The target is a TfoX N-terminal domain-containing protein from Actinomycetospora.

Target sequence: MGAEESFEALATEQLAVPGVTRRSMFGRDTLLVDGHPYAFRDGERVTLKHPAAGELVAAGRGVVPVMGSRAMRGWVAVPLGSSSLSGLAELAAAARGHLAS

Starting nanobody, numbered sequentially along the chain: EVQLVESGGGLVQAGGSLRLSCAASGSIFDDLMAGWYRQAPGKQRVVVASIMDDDLTDYSNSVKGRFTISRDNAKNTVYLQMNSLKPEDTAVYYCWLENFDGKDYWGQGTQVTVSS

In silico complex, binder last:
Amino acid sequence: MGAEESFEALATEQLAVPGVTRRSMFGRDTLLVDGHPYAFRDGERVTLKHPAAGELVAAGRGVVPVMGSRAMRGWVAVPLGSSSLSGLAELAAAARGHLAS
Amino acid sequence: EVQLVESGGGLVQAGGSLRLSCAASGSIFDDLMAGWYRQAPGKQRVVVASIMDDDLTDYSNSVKGRFTISRDNAKNTVYLQMNSLKPEDTAVYYCWLENFDGKDYWGQGTQVTVSS
């Protein structure tokens, strides 16, 4: 399954959760919870705001995303095509929980 | 480390303008993202305008062409210029900022009320 199809499947699953919406932000396909972005499609990866982002990167689960020359250390970019939908959904749920607190 | 102080809200008639300011303490304008959210009575808080490093801006469809976000890094301040205000813009407006480590900071909220 390609990255576009994987992100579409994730988005469909996430949109079933109350408070989740989807729109383009900064030219990127974006998921929001209660109006707050928590996931961006970034080519073959999804970039997720995550409370354990550093641990996920250290474990090889993703990479630190960059914006221009700057590292987004509170986010992790996770491969779409090589990740299961349930794995992506679990990471996205953690991102939503982090923003709710 | 970081505190956000909002100002500029108030009561205005439809068609009018307001300028919101959000002053940040410390040297945080090398931050990843800043923005303005609003929450109308009985509704969820939603982003209306955002600005990223390198001055990339984004707006919700409901405010495009009427609102302008900007920042002044020398003053550690983010602005929201709100023109052509409508009663549906009535809400509490919150300044929001995310730093390099992904930590979120919120202002106290400022009431904007637009009368018809």

All structures and outcomes described here are computed predictions, not experimental measurements.

## Mutant 1: T57D, D58G

In predicted binding, T57D with D58G is a step backward from the starting design, which remains the current lead. In the binder's CDR2, Asp58 forms a salt bridge with target Arg23, lies against Met25 and Phe26, and hydrogen-bonds to the Phe26 backbone. Glycine gives these up, and the pose shifts. Position 57 only grazes the target either way, so losing Asp58 is the likelier cause.

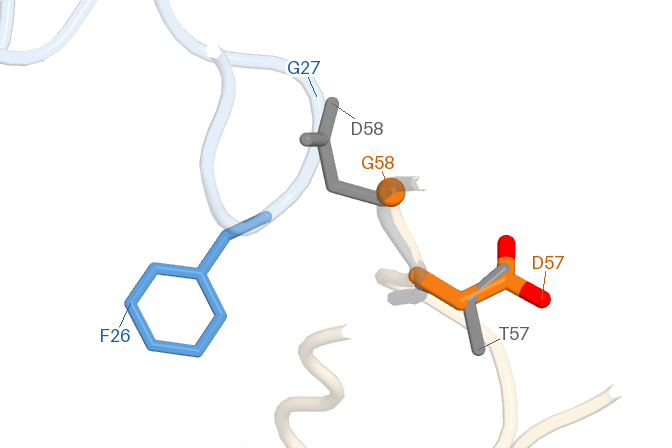
T57D and D58G near target Phe26 and Gly27, with the old binder overlaid on the new pose: old side chains gray, new orange, target residues blue. Here and below, any dashes link polar atoms that lie close in one sampled model; the description keeps to bonds found in a majority of the models.

## Mutant 2: L32F, D58N, F100L

This mutant's predicted binding is greatly diminished, and no reliable pose emerges. In the lead, CDR1 Leu32 rests on target Met67, Met72 and Trp75, while CDR3 Phe100 lies against target Arg70. The edits reshape both hydrophobic side chains and remove the charge of Asp58, so their effects cannot be separated.

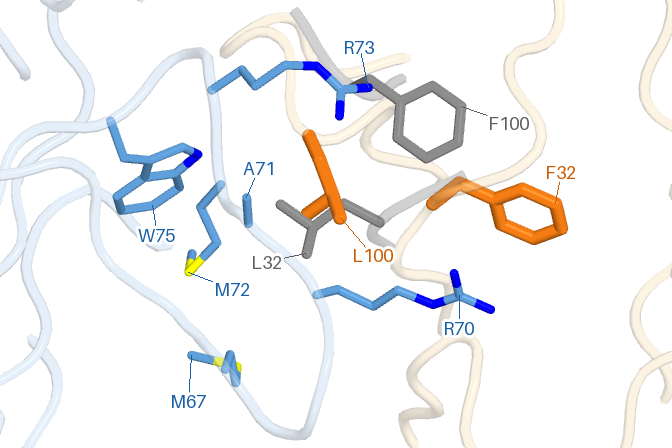
L32F and F100L beside target Met67, Arg70, Met72 and Trp75.

## Mutant 3: D53F, D104L

D53F with D104L seems to help predicted binding, and this mutant becomes the current lead. In CDR2, Asp53 hardly reaches target Arg70, whereas phenylalanine packs against both Arg70 and Met67. In CDR3, position 104 trades a salt bridge with target Lys49 for contact with His36. Added nonpolar contact plausibly outweighs the lost ion pair, though neither edit is tested alone.

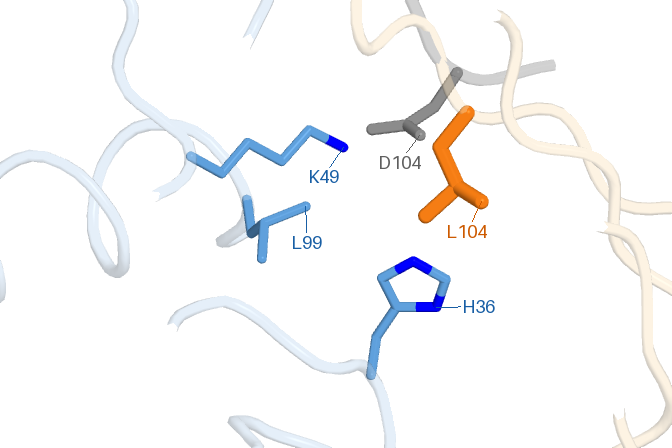
D104L among target His36, Lys49 and Leu99.

## Mutant 4: G102S

With G102S in place, predicted binding falls. The backbone of CDR3 Gly102 hydrogen-bonds to target Lys49. Serine instead touches target Gly74 and hydrogen-bonds to target His98. The new contacts apparently do not compensate, perhaps because the loop needs glycine's small size or backbone freedom.

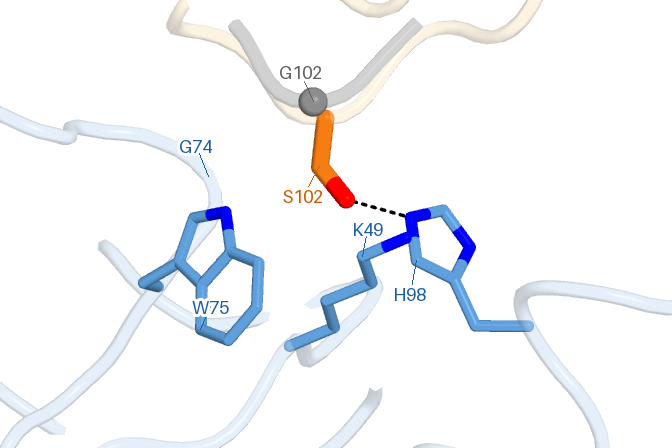
G102S near target Lys49, Gly74 and His98.

## Mutant 5: F29L, L104S

In modelled binding, F29L with L104S is a step down from the current lead. Binder Ser104 hydrogen-bonds to target Lys49 but gives up leucine's packing on His36. CDR1 position 29 makes no lasting target contact either way, which suggests that nonpolar contact at 104 is worth more than the hydrogen bond.

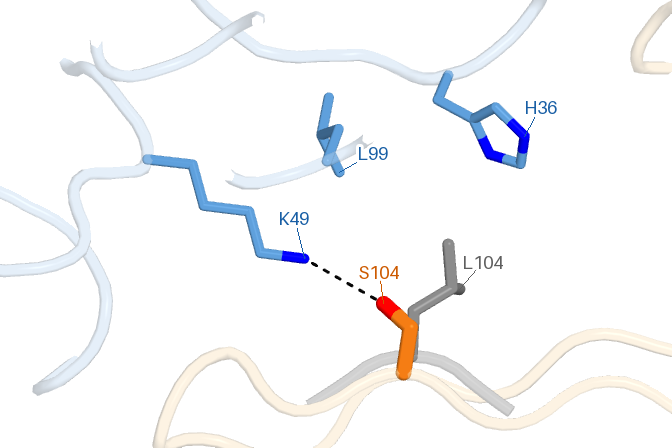
L104S beside target His36, Lys49 and Leu99.

## Mutant 6: Y59E, E98H

Predicted binding is sharply diminished in this mutant. CDR3 Glu98 forms a salt bridge with target Lys49 and hydrogen-bonds to His36 and Trp75. Histidine lies against Lys49 and Trp75 but makes none of those bonds. CDR2 position 59 only brushes target Arg23 before and after, so the missing carboxylate at 98 is the probable cause.

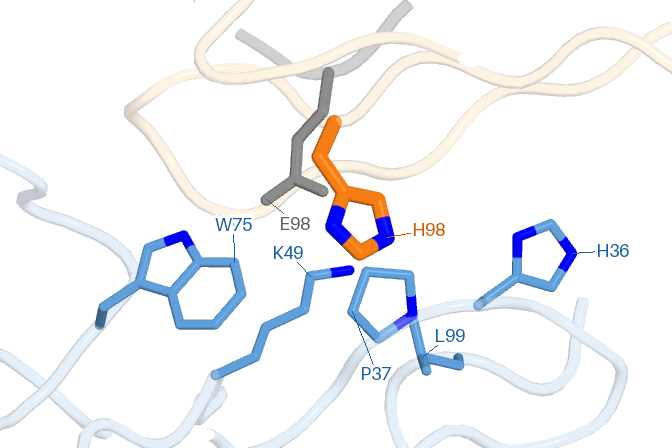
E98H among target His36, Lys49 and Trp75.

## Mutant 7: M52L

M52L appears to help binding in the prediction, and it joins the current lead. Both side chains at this CDR2 position pack against target Phe26 and Met67, so the contacts do not explain the gain. Leucine, being less flexible, may pay a smaller cost to settle there.

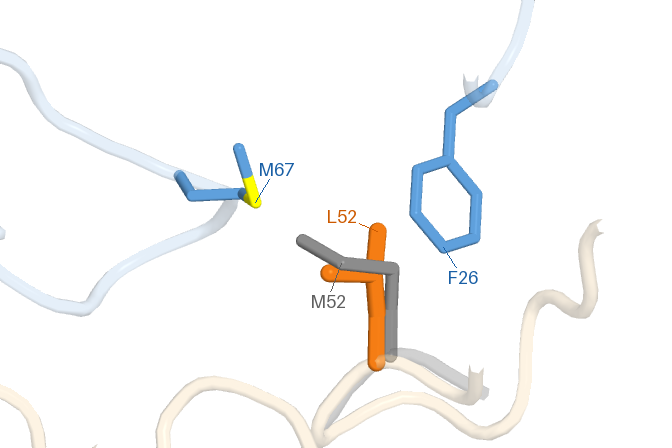
M52L beside target Phe26 and Met67.

## Mutant 8: L32P, T57L

With L32P and T57L in place, predicted binding falls steeply. Binder Leu32 packs against target Met72 in the current lead, whereas proline only skims Arg73 and Trp75 and may distort CDR1. Position 57 stays marginal, but binder Arg45 and Asp58 lose hydrogen bonds to the target backbone, suggesting a wider disturbance.

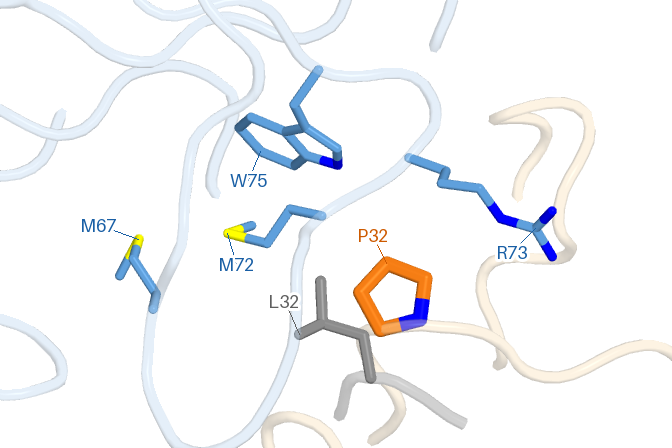
L32P near target Met72, Arg73 and Trp75.

## Mutant 9: W96Y, G102D

In predicted binding, W96Y with G102D is a large step backward. CDR3 position 96 keeps its contact with target His36. Binder Asp102 replaces glycine's backbone bond to target Lys49 with a salt bridge, but binder Glu98 loses its packing on Lys49 and its hydrogen bond to Trp75. The new carboxylate may be competing with a better placed one.

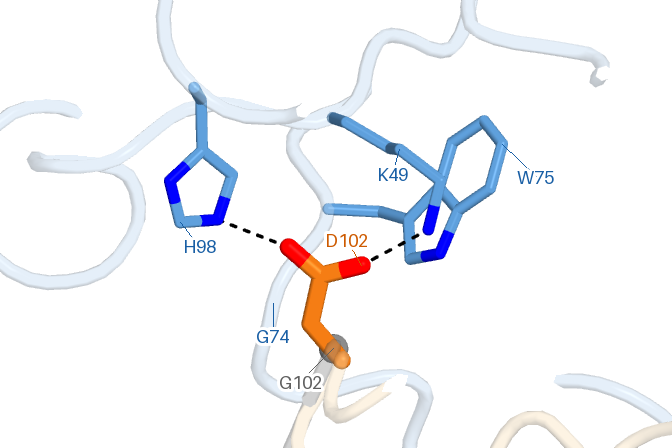
G102D near target Lys49, Gly74, Trp75 and His98.

## Mutant 10: F53V, G102M

This mutant's computed binding is much diminished. The smaller Val53 touches target Arg70 but no longer Met67. Binder Met102 keeps the backbone bond to target Lys49 and adds packing, yet neighboring Phe100 loses its backbone bonds to target Arg73 and Gly74, and binder Asp101 its salt bridge with Arg73. Again, a side chain at 102 may unsettle CDR3.

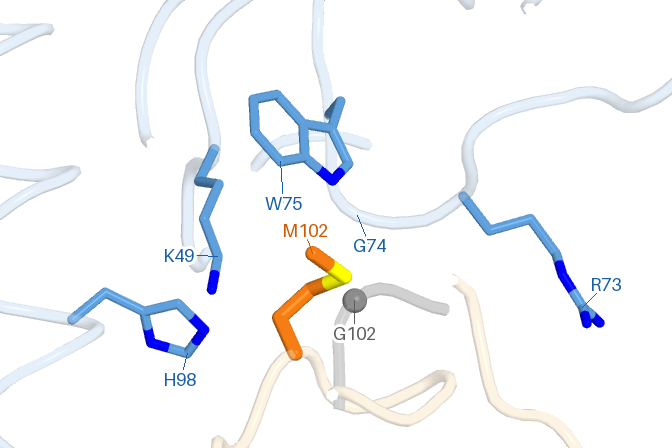
G102M among target Lys49, Arg73, Gly74 and Trp75.

## Mutant 11: L52Y, D58L

L52Y with D58L seems to hurt predicted binding severely, leaving no dependable pose. Both binder positions contact target Phe26 in the current lead. Tyrosine may be too large at 52, and leucine at 58 cannot pair with target Arg23.

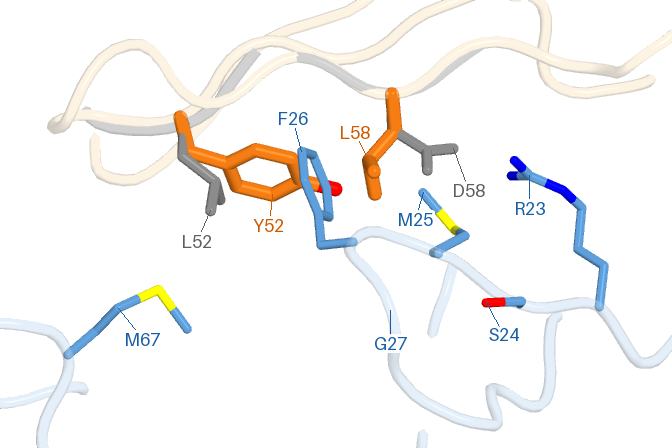
L52Y and D58L overlaid on the earlier pose, near target Arg23, Met25, Phe26 and Met67.

## Mutant 12: L32Y, Y59K, L104F

With these edits in place, predicted binding drops far, and the pose is uncertain. Aromatic rings replace the binder leucines that touch target Met72 and His36, while lysine brings positive charge near target Arg23. Crowding or repulsion could be responsible, but no edit is isolated.

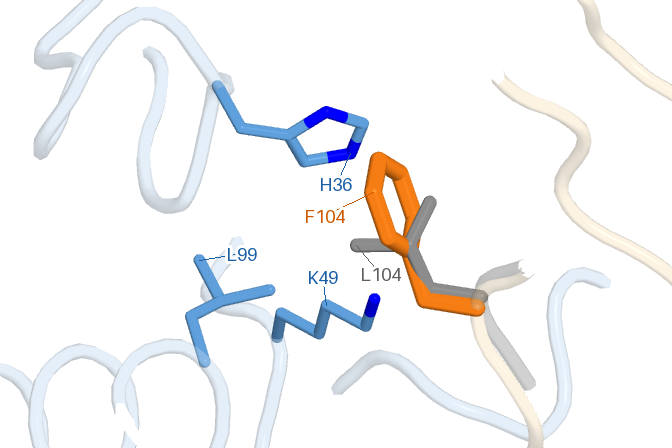
L104F overlaid on the earlier pose, near target His36, Lys49 and Leu99.

## Mutant 13: L32M, L56S

In predicted binding, L32M with L56S is an improvement, and both edits enter the current lead. Binder Met32 reaches target Met67, Met72 and Trp75, where leucine in the preceding lead engages only Met72. CDR2 Ser56 keeps leucine's contact with target Phe26, and binder Phe100 takes over from Phe53 against Met67. Methionine's flexible chain plausibly suits this hydrophobic patch, though serine may also contribute.

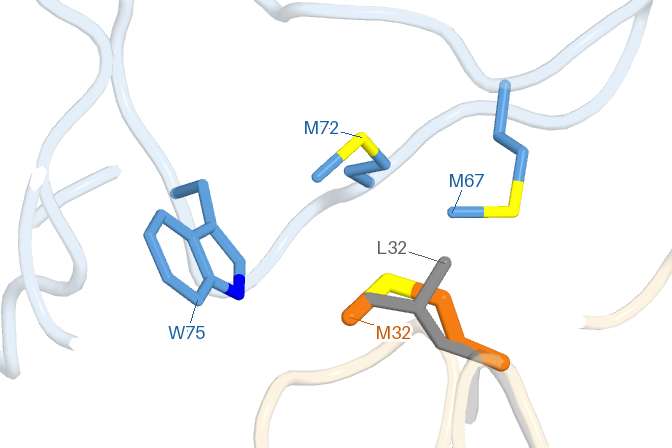
L32M against target Met67, Met72 and Trp75.

## Mutant 14: F29S, N99G, K103S

This mutant's predicted binding is enhanced, making it the current lead. None of these CDR1 and CDR3 positions holds a lasting target contact before or after, and binder Asp101 even loses its salt bridge with target Arg73. The contacts do not account for the gain, which might come from loop conformation.

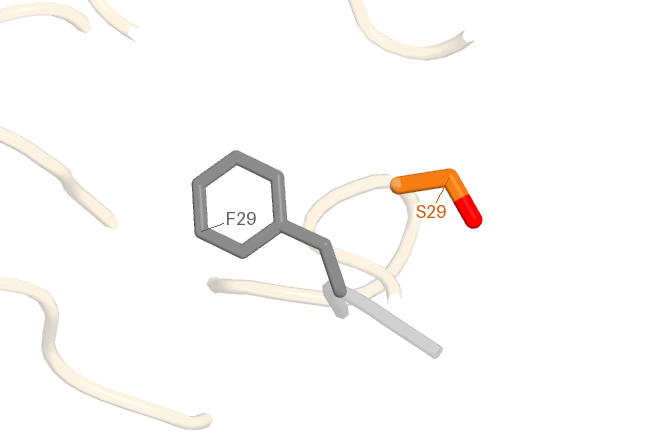
F29S with the old binder overlaid on the new pose, and no target residue close enough to draw.

## Mutant 15: M33E, E98D

M33E with E98D appears to hurt modelled binding greatly, and no convincing pose is found. CDR1 Met33 sits at the fringe of target Phe26, His36 and Pro37, where a charge may be unwelcome. Binder Asp98 keeps glutamate's charge but may be too short to link target His36, Lys49 and Trp75.

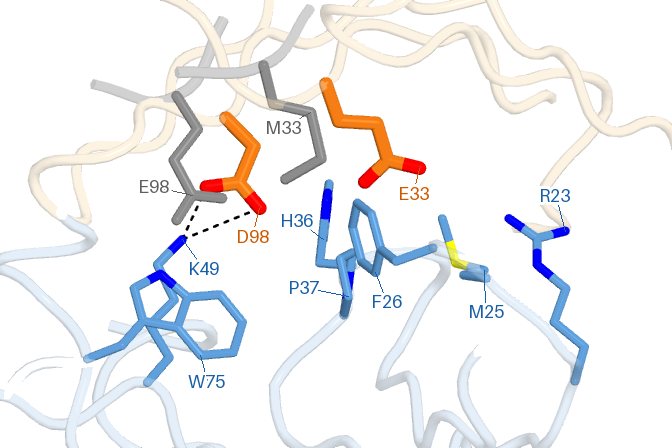
M33E and E98D near target Phe26, His36, Pro37, Lys49 and Trp75.

## Mutant 16: L52I, T57S

With L52I and T57S in place, predicted binding falls sharply. Binder Ile52 still touches target Phe26 and Met67 and adds Met72, while position 57 remains peripheral. However, the pose shifts: despite new salt bridges elsewhere, binder Met32 leaves Met67 and Met72, and binder Asp30 parts from target Arg70. Isoleucine's branching next to the backbone may force this rearrangement.

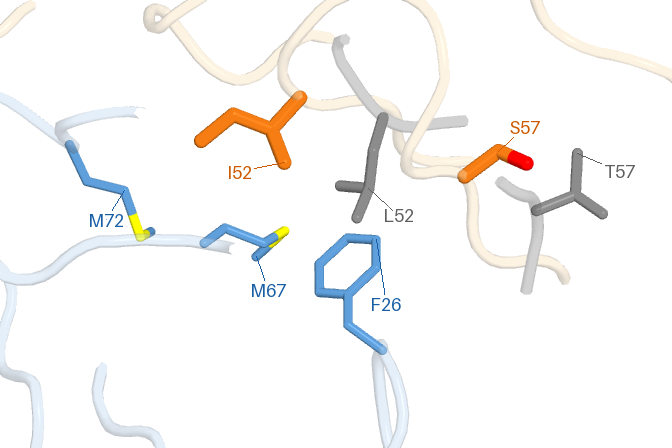
L52I and T57S near target Phe26, Met67 and Met72.

## What the predictions favor

Mutant 14 is the best design overall, with a confidently modelled interface and far better predicted binding than the start. It carries F29S, L32M, M52L, D53F, L56S, N99G, K103S and D104L.

Final sequence: EVQLVESGGGLVQAGGSLRLSCAASGSISDDMMAGWYRQAPGKQRVVVASILFDDSTDYSNSVKGRFTISRDNAKNTVYLQMNSLKPEDTAVYYCWLEGFDGSLYWGQGTQVTVSS

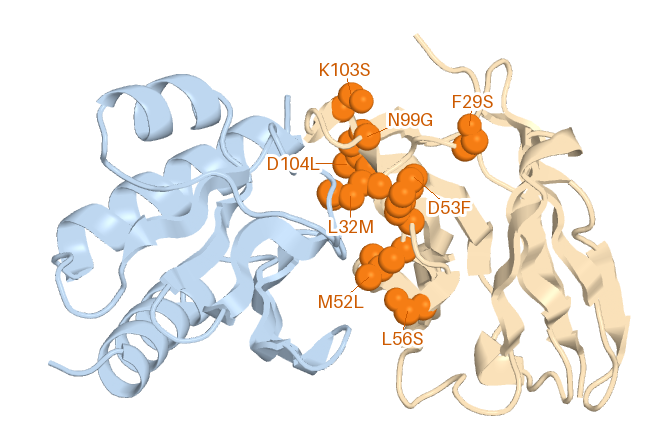
The final complex, with the target pale blue, the binder pale orange and side chains that differ from the start as orange spheres.

The predictions favor hydrophobic cover for target Phe26, Met67, Met72, Trp75 and the stem of Arg70, supplied by binder Met32, Leu52, Phe53 and Phe100. Binder Trp96 and Leu104 lie against target His36, with framework Tyr37, Arg45 and Val47 meeting the adjoining Asp34 to His36 stretch. Acidic side chains suit the target's basic ones: binder Asp30 pairs with Arg70, Asp58 with Arg23, and Glu98 with Lys49. Glycine is favored at binder position 102.

The predictions argue against any side chain at 102 and, less certainly because the edits come in groups, against replacing Asp58 or Glu98, placing an aromatic ring or proline at 32, or putting tyrosine or isoleucine at 52. A new contact seems to be worth little if it displaces these established ones.